Designing a minibinder against an M24 family metallopeptidase

The target is an M24 family metallopeptidase, possibly a single domain of the full protein. Its sequence is: MYDAVKHAQDAALARVKEGVSCKDVHNLVCDLFEDRGYETIRKGGKKGFLHSTGHGIGLNVHENPRVGDNDYVLKKGNVITIEPGLYEPGVGGVRLEDMVLVLKNGCENLTRFEKQLVLKPL

The starting design, a 63-residue minibinder, is: GWEIVFNMGFPMEDVALADRFVRDVNRAMREYSPEEAKRRARELVEKYYPGSGIVVRLRVVPQ

The two are predicted to dock like this:
């Protein structure tokens, strides 16, 4: 379960740049989880990947995009989280969360000791 | 509800090791109270990642 979340996070981080839609990043994560046999929020169930891939940070970042099922196009200067997670009843929940600055040709990972592995009892 | 959060300055690159660590923590979270699960999670950090500086926090979340 951790391996799937890490793989999805790495892929999402590699996709983030100016000009990429939030839906494109989110669908990549959903595709990778579904390819491994997990359910995603696209099915509307109560297990698997149950939330957006990330969100904007700060009040004045000019915008606070949701990295989810929407057409927002990422812009250089956006600060967002990338936080895929899997939630399986009887097993638990696992989420990895990084914070990144969107650049023209990629992103800068701003995470230091703030990289979070989050576990939930289920 | 509640969560256990691990703050760290490095990625857990050894996926097989990280998967075992996560499984052991998840089991403790199912079997014990939040405070006891946190205590066991700290012990598991020392077992799997000795000297790593990983910070373990218990977080209360809505519903």
């Amino acid at each position: 379960m951790y391996d799937a979340v890490k793989h999805a996070q790495d892929a999402a981080l590699a996709r983030v740049k100016e000009g990429v839609s939030c839906k494109d990043v989110h669908n990549l994560v959903c595709d990778l989880f579904e390819d491994r046999g997990y359910e995603t929020i696209r099915k509307g169930g109560k297990k698997g990947f149950l939330h957006s891939t990330g969100h904007g940070i700060g009040l004045n970042v000019h915008e606070n995009p949701r990295v989810g099922d929407n057409d927002y196009v990422l812009k250089k200067g956006n600060v967002i989280t990338i936080e895929p997670g899997l939630y399986e009843p009887g097993v638990g929940g696992v989420r990895l969360e990084d914070m990144v600055l969107v650049l023209k040709n990629g992103c800068e990972n701003l995470t230091r000791f703030e990289k979070q592995l989050v576990l939930k009892p289920l | 509800g509640w969560e256990i959060v691990f703050n760290m300055g490095f990625p857990m690159e050894d996926v097989a090791l990280a998967d075992r660590f996560v499984r052991d923590v998840n089991r403790a979270m199912r079997e014990y109270s939040p405070e006891e699960a946190k205590r066991r999670a700290r012990e598991l950090v020392e077992k799997y990642y000795p000297g790593s500086g990983i910070v373990v926090r218990l977080r209360v979340v809505p519903q």

The site centers on the target's strand from Gln116 to Lys120, which pairs with the binder's first strand. Around it lie a helix carrying Tyr2, Asp3 and Lys6, and the stretch from Gly90 to Glu97. All structures and binding changes here are computer predictions, not measurements. Each mutant is made from, and compared with, the best binder so far, called the template.

What does Phe6Gln + Asp19Ile do? The binder's strand residue Phe6 lies against target Leu117 and Leu119 and shares a backbone hydrogen bond with Leu117. Its helix residue Asp19 hydrogen-bonds to the backbone of target Met1 and Tyr2.

Result: The mutant comes out far behind in the prediction, with no reliable placement on the target. Glutamine probably covers the leucines poorly, and isoleucine's side chain cannot hydrogen-bond.

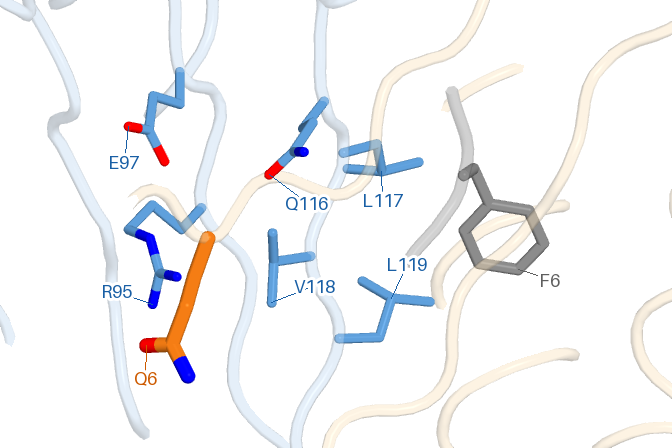
Phe6Gln overlaid on the template's pose near target Leu117 and Leu119, with the old side chain gray, the new one orange and target residues blue. Only one of the repeated predictions is pictured each time, with dashes for its possible hydrogen bonds; the text follows the consensus of the predictions, so the two can differ.

How does Glu3Ser + Met12His fare? Glu3, on the binder's first strand, forms a salt bridge with target Arg95 and touches Val118 and Lys120. Met12, in a binder loop, contacts target Tyr2 and Leu117, and its backbone hydrogen-bonds to Tyr2.

Result: It ranks lower, and its pose is uncertain. Serine cannot keep the salt bridge, and histidine may be too polar for its neighbors.

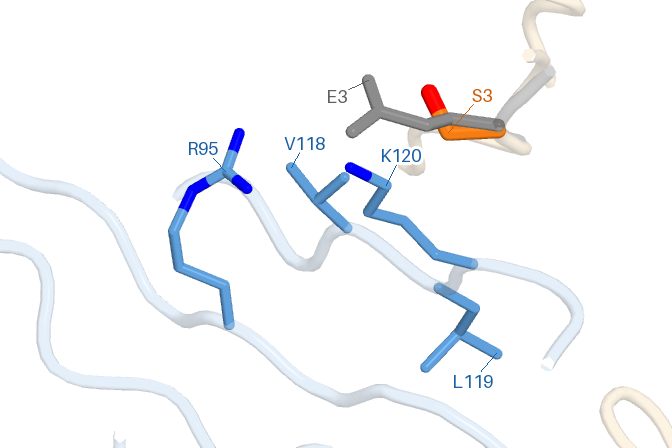
Glu3Ser with target Arg95, Val118 and Lys120.

What about Phe6Trp + Met29Gln? Phe6 covers the two target leucines, while Met29, on the binder's helix, rests against target Leu119, Lys120 and Pro121.

Result: The modelled interface deteriorates sharply, leaving no dependable pose. Tryptophan may be too bulky, or glutamine too polar for a largely hydrocarbon surface.

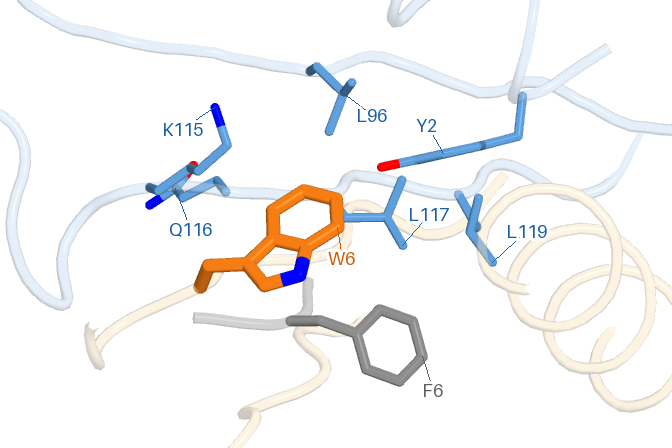
Phe6Trp laid onto the template's pose near target Leu117 and Leu119.

Where does Glu13Leu + Met29Phe land? The binder's loop residue Glu13 forms a salt bridge with target Lys6, and Met29 meets the target at Leu119 to Pro121.

Result: It underperforms badly in silico and finds no convincing position. Leucine forfeits the charge pair, and a rigid ring may not fit where methionine could bend.

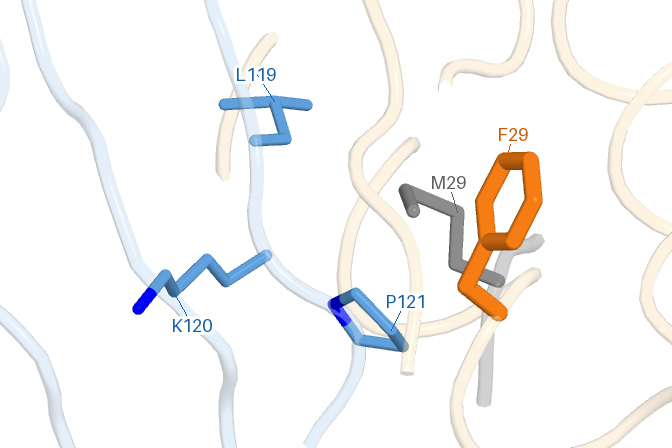
Met29Phe with target Leu119, Lys120 and Pro121.

What follows from Ala18Ile + Asn26Glu? Both positions are on the binder's helix. Ala18 touches target Tyr2, while Asn26 only grazes target Val91 to Val94, Leu119 and Lys120.

Result: The modelled interaction gets much weaker, with no trustworthy pose. Isoleucine could crowd the tyrosine, and glutamate may bring an unpaired charge close to backbone carbonyls.

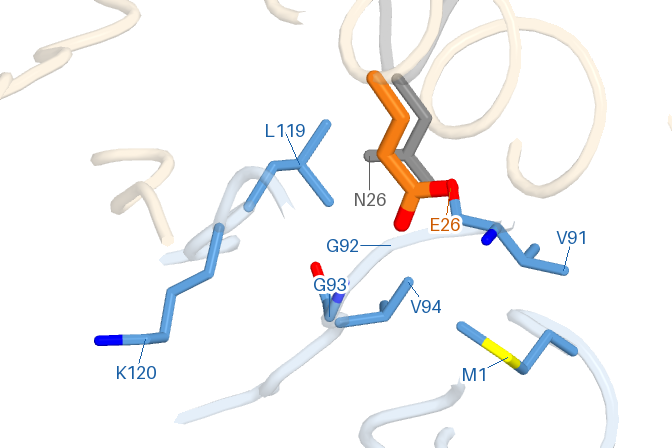
Asn26Glu overlaid on the template's pose near target Val91 to Val94.

How does Val5Asp + Phe21Thr compare? Val5, on the binder's strand, contacts target Gln116 and Val118. Phe21, on its helix, just brushes target Leu117.

Result: This pair ranks far lower, and its placement is unresolved. Aspartate generally suits strands poorly, and losing the phenylalanine ring may loosen the binder's own core.

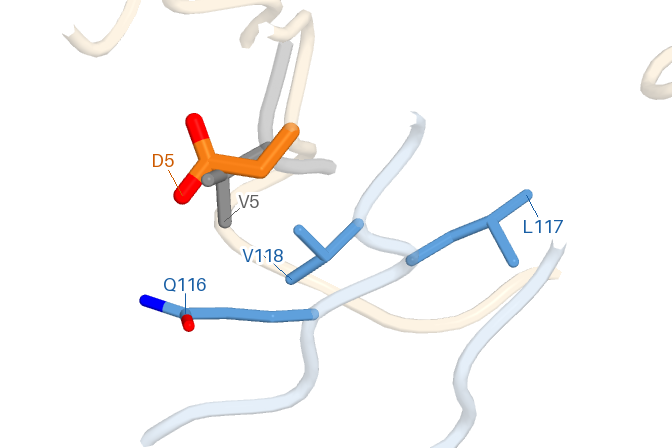
Val5Asp with target Gln116, Leu117 and Val118.

What happens with Val25Met + Arg30Ile? On the binder's helix, Val25 touches target Leu119. Arg30 lies against target Gly90 and Val91 and hydrogen-bonds to the Val91 backbone.

Result: The prediction puts it far behind, without a settled pose. Isoleucine lacks arginine's reach and side-chain donors, and methionine may overfill the space beside the leucine.

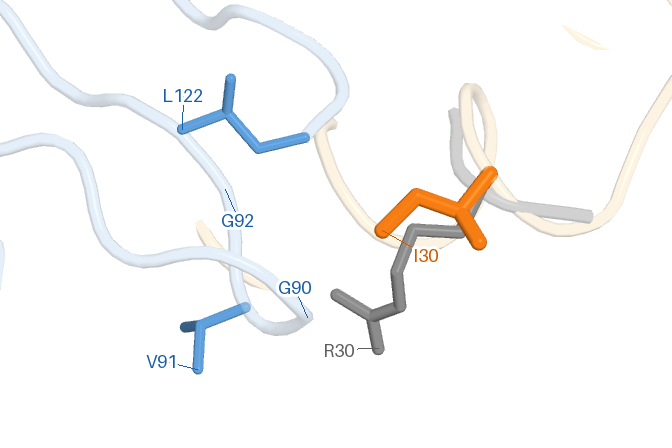
Arg30Ile laid onto the template's pose near target Gly90, Val91 and Gly92.

What is the effect of Pro11Glu + Ala18Leu? Pro11, in the binder's loop, hardly contacts target Lys115, and Ala18 sits against target Tyr2.

Result: The modelled interface deteriorates greatly, and no clear arrangement emerges. Leucine may be too long here, or glutamate may alter the loop's shape.

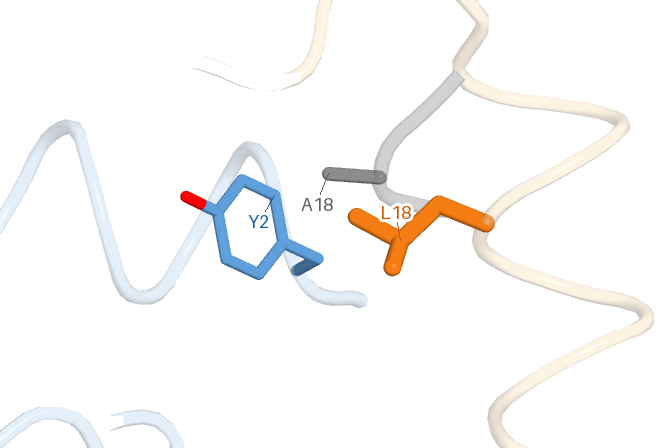
Ala18Leu beside target Tyr2.

How does Phe6Asn + Asn7Val perform? These are neighbors on the binder's strand. Phe6 covers target Leu117 and Leu119, whereas Asn7 only skims target Glu114 to Gln116.

Result: It falls far below the template in silico and cannot be placed reliably. A small polar side chain at position 6 would probably leave the leucines uncovered.

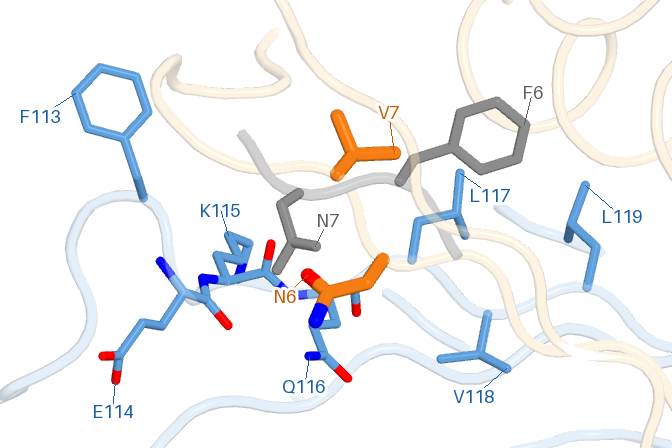
Phe6Asn + Asn7Val overlaid on the template's pose along target Phe113 to Leu119.

What comes of Met12Gln + Ala18Pro? Both original binder residues contact target Tyr2, and Met12 also reaches Leu117.

Result: The mutant ranks much lower, with its pose in doubt. Proline tends to disrupt helices, and glutamine puts an amide against hydrophobic neighbors.

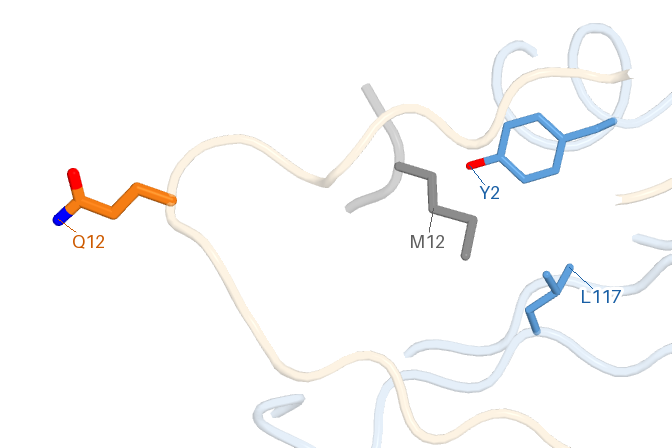
Met12Gln laid onto the template's pose with target Tyr2 and Leu117.

What does Phe6Asp + Val22Ala change? Phe6 and the binder's helix residue Val22 both touch target Leu119, with Phe6 also on Leu117 and Val22 on Tyr2.

Result: The modelled interaction weakens greatly, and no credible pose remains. Both mutations remove hydrophobic surface from the same patch, and aspartate adds a charge that is probably costly to bury.

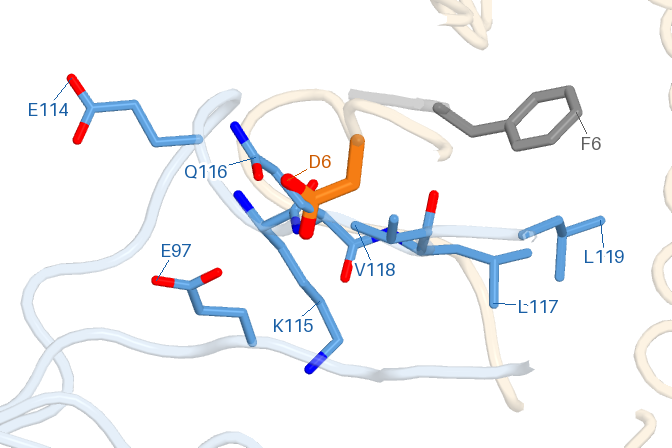
Phe6Asp overlaid on the template's pose near target Leu117 and Leu119.

Where does Val15Ile + Asp19Ser rank? On the binder's helix, Val15 touches target Asp3, and Asp19 hydrogen-bonds to the backbone of target Met1 and Tyr2.

Result: It is about level in the prediction, so the template stays. Ile15 reaches target Tyr2, Asp3 and Lys6, while Ser19 only grazes Tyr2 and Asp3. The binder's Phe21 and Val22 gain contact with target Leu117, but its Met12 stops packing against Tyr2. Gains and losses may simply cancel.

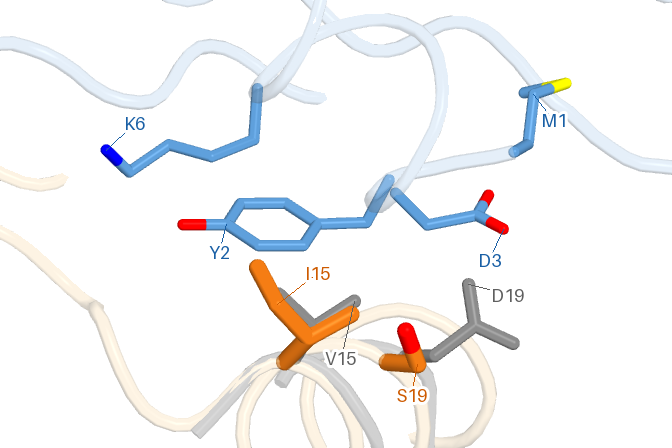
Val15Ile + Asp19Ser with target Met1, Tyr2, Asp3 and Lys6.

What does Pro11Tyr + Ala18Val bring? The binder's Pro11 makes only marginal contact with target Lys115, and Ala18 lies against target Tyr2.

Result: The mutant comes out far ahead in the prediction and becomes the template. Val18 still touches target Tyr2, and Tyr11 has no consistent target contact. The binder's Met12 now also reaches target Leu96, Lys115 and Gln116, although Asp19 loses its hydrogen bond to Met1. Tyrosine may let the loop settle differently, and valine may fill a space too tight for isoleucine or leucine. Neither mutation was tested alone, so the credit cannot be divided.

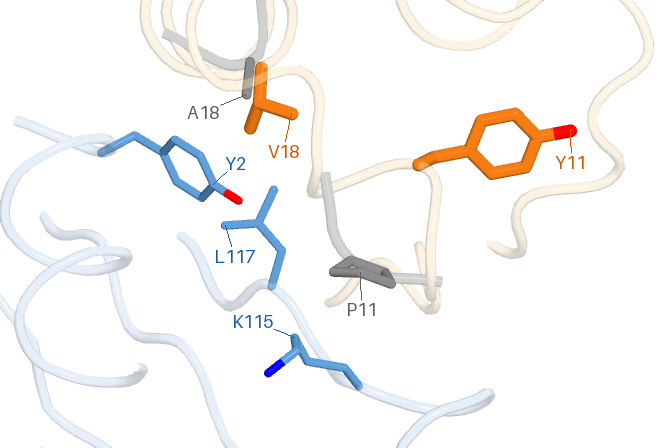
Pro11Tyr + Ala18Val with target Tyr2, Lys115 and Leu117.

How does Met12Leu + Met29Ile do on this template? Met12 contacts target Tyr2, Leu96 and Lys115 to Leu117, and Met29 contacts target Leu119 to Pro121.

Result: The modelled interface improves, and both mutations are carried forward. Leu12 keeps all of those partners except Gln116, and Ile29 keeps all three. The binder's Val22 gains target Val94, and its Asn26 now touches Gly92 and hydrogen-bonds to the Gly93 backbone, while its Arg30 packs less against Val91. Compact, branched side chains may seat the binder more snugly, though either mutation could be responsible.

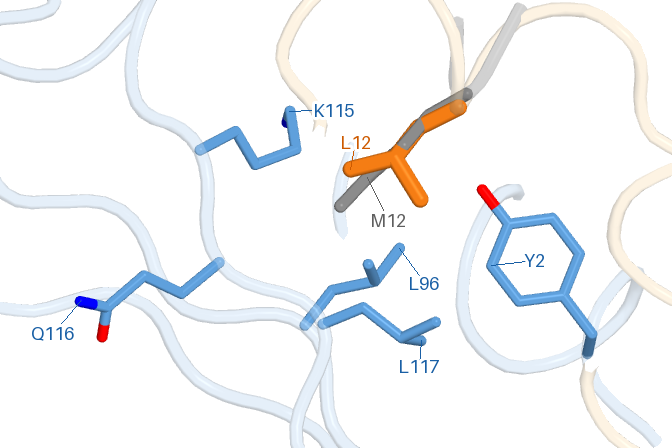
Met12Leu with target Tyr2, Leu96, Lys115 and Leu117.

What about Glu3Ile + Leu12Phe? The binder's Glu3 pairs with target Arg95, and Leu12 nestles among target Tyr2, Leu96, Lys115 and Leu117.

Result: It underperforms the template by a wide margin in silico, with no secure pose. The salt bridge cannot form, and phenylalanine may be too large for the hollow.

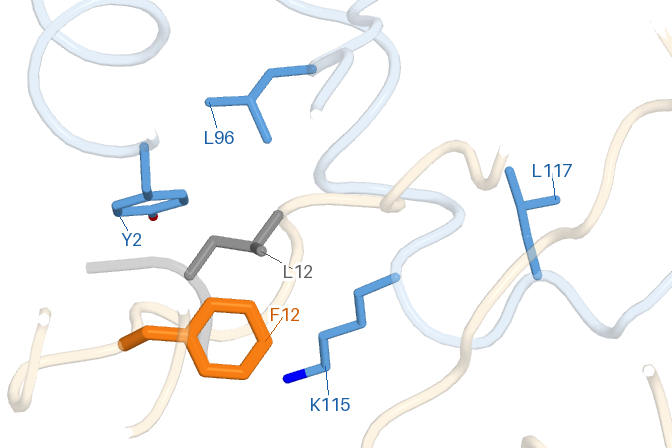
Leu12Phe with target Tyr2, Leu96, Lys115 and Leu117.

How does Asp19Ala + Ile29Glu turn out? The binder's Asp19 now sits near the like charge of target Asp3, and Ile29 lies on target Leu119 to Pro121.

Result: The modelled interaction becomes far weaker, and the pose is undetermined. Any relief from repulsion is probably outweighed by placing glutamate against leucine and proline.

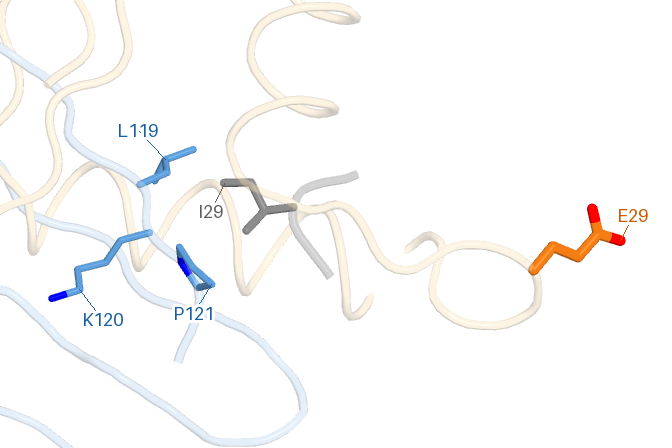
Ile29Glu laid onto the template's pose with target Leu119, Lys120 and Pro121.

What does Leu12Lys + Val15Glu do? The binder's Leu12 touches target Tyr2, Leu96, Lys115 and Leu117, and Val15 touches target Tyr2 and Asp3.

Result: It ranks far lower and lacks a reliable pose. Lysine would put a charge among hydrophobic groups, and glutamate may repel target Asp3.

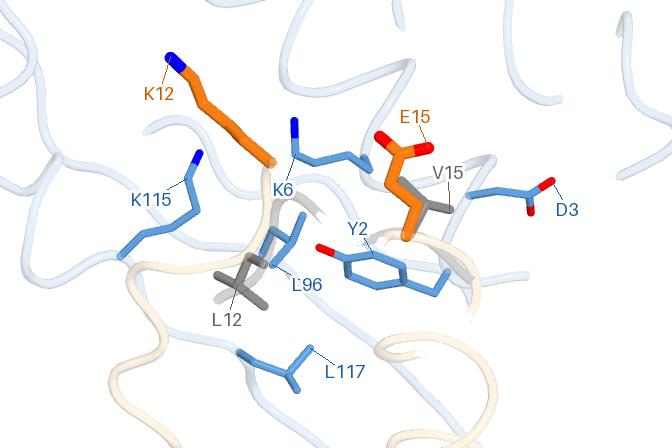
Leu12Lys + Val15Glu overlaid on the template's pose near target Tyr2, Asp3, Leu96 and Leu117.

The best design overall is Pro11Tyr + Met12Leu + Ala18Val + Met29Ile, which ranks far above the start and has a confidently predicted interface. Its sequence is: GWEIVFNMGFYLEDVALVDRFVRDVNRAIREYSPEEAKRRARELVEKYYPGSGIVVRLRVVPQ

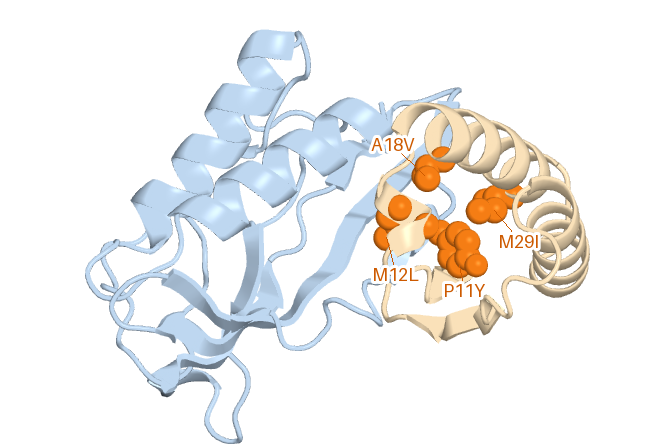
The whole final complex, with the target pale blue, the binder pale orange and the side chains that differ from the start as orange spheres.

Because the mutations came in pairs, preferences at single positions are inferences. The predictions favor a binder whose residues 4, 6 and 8 pair backbone to backbone with target Leu119, Leu117 and Lys115. They favor hydrophobic side chains of the right size: Phe6, Val22 and Val25 over the target's leucines, Leu12 and Val18 beside its Tyr2, and Ile29 against its Pro121, with Tyr11 in the binder's loop. Around that core, they favor keeping the binder's Glu3 and Glu13 opposite target Arg95 and Lys6, and its Asn26 and Arg30 hydrogen-bonded to the target backbone at Gly93 and Val91. They argue against polar or charged side chains at binder positions 6, 12 and 29, larger rings at those same positions, and proline or anything bigger than valine at 18.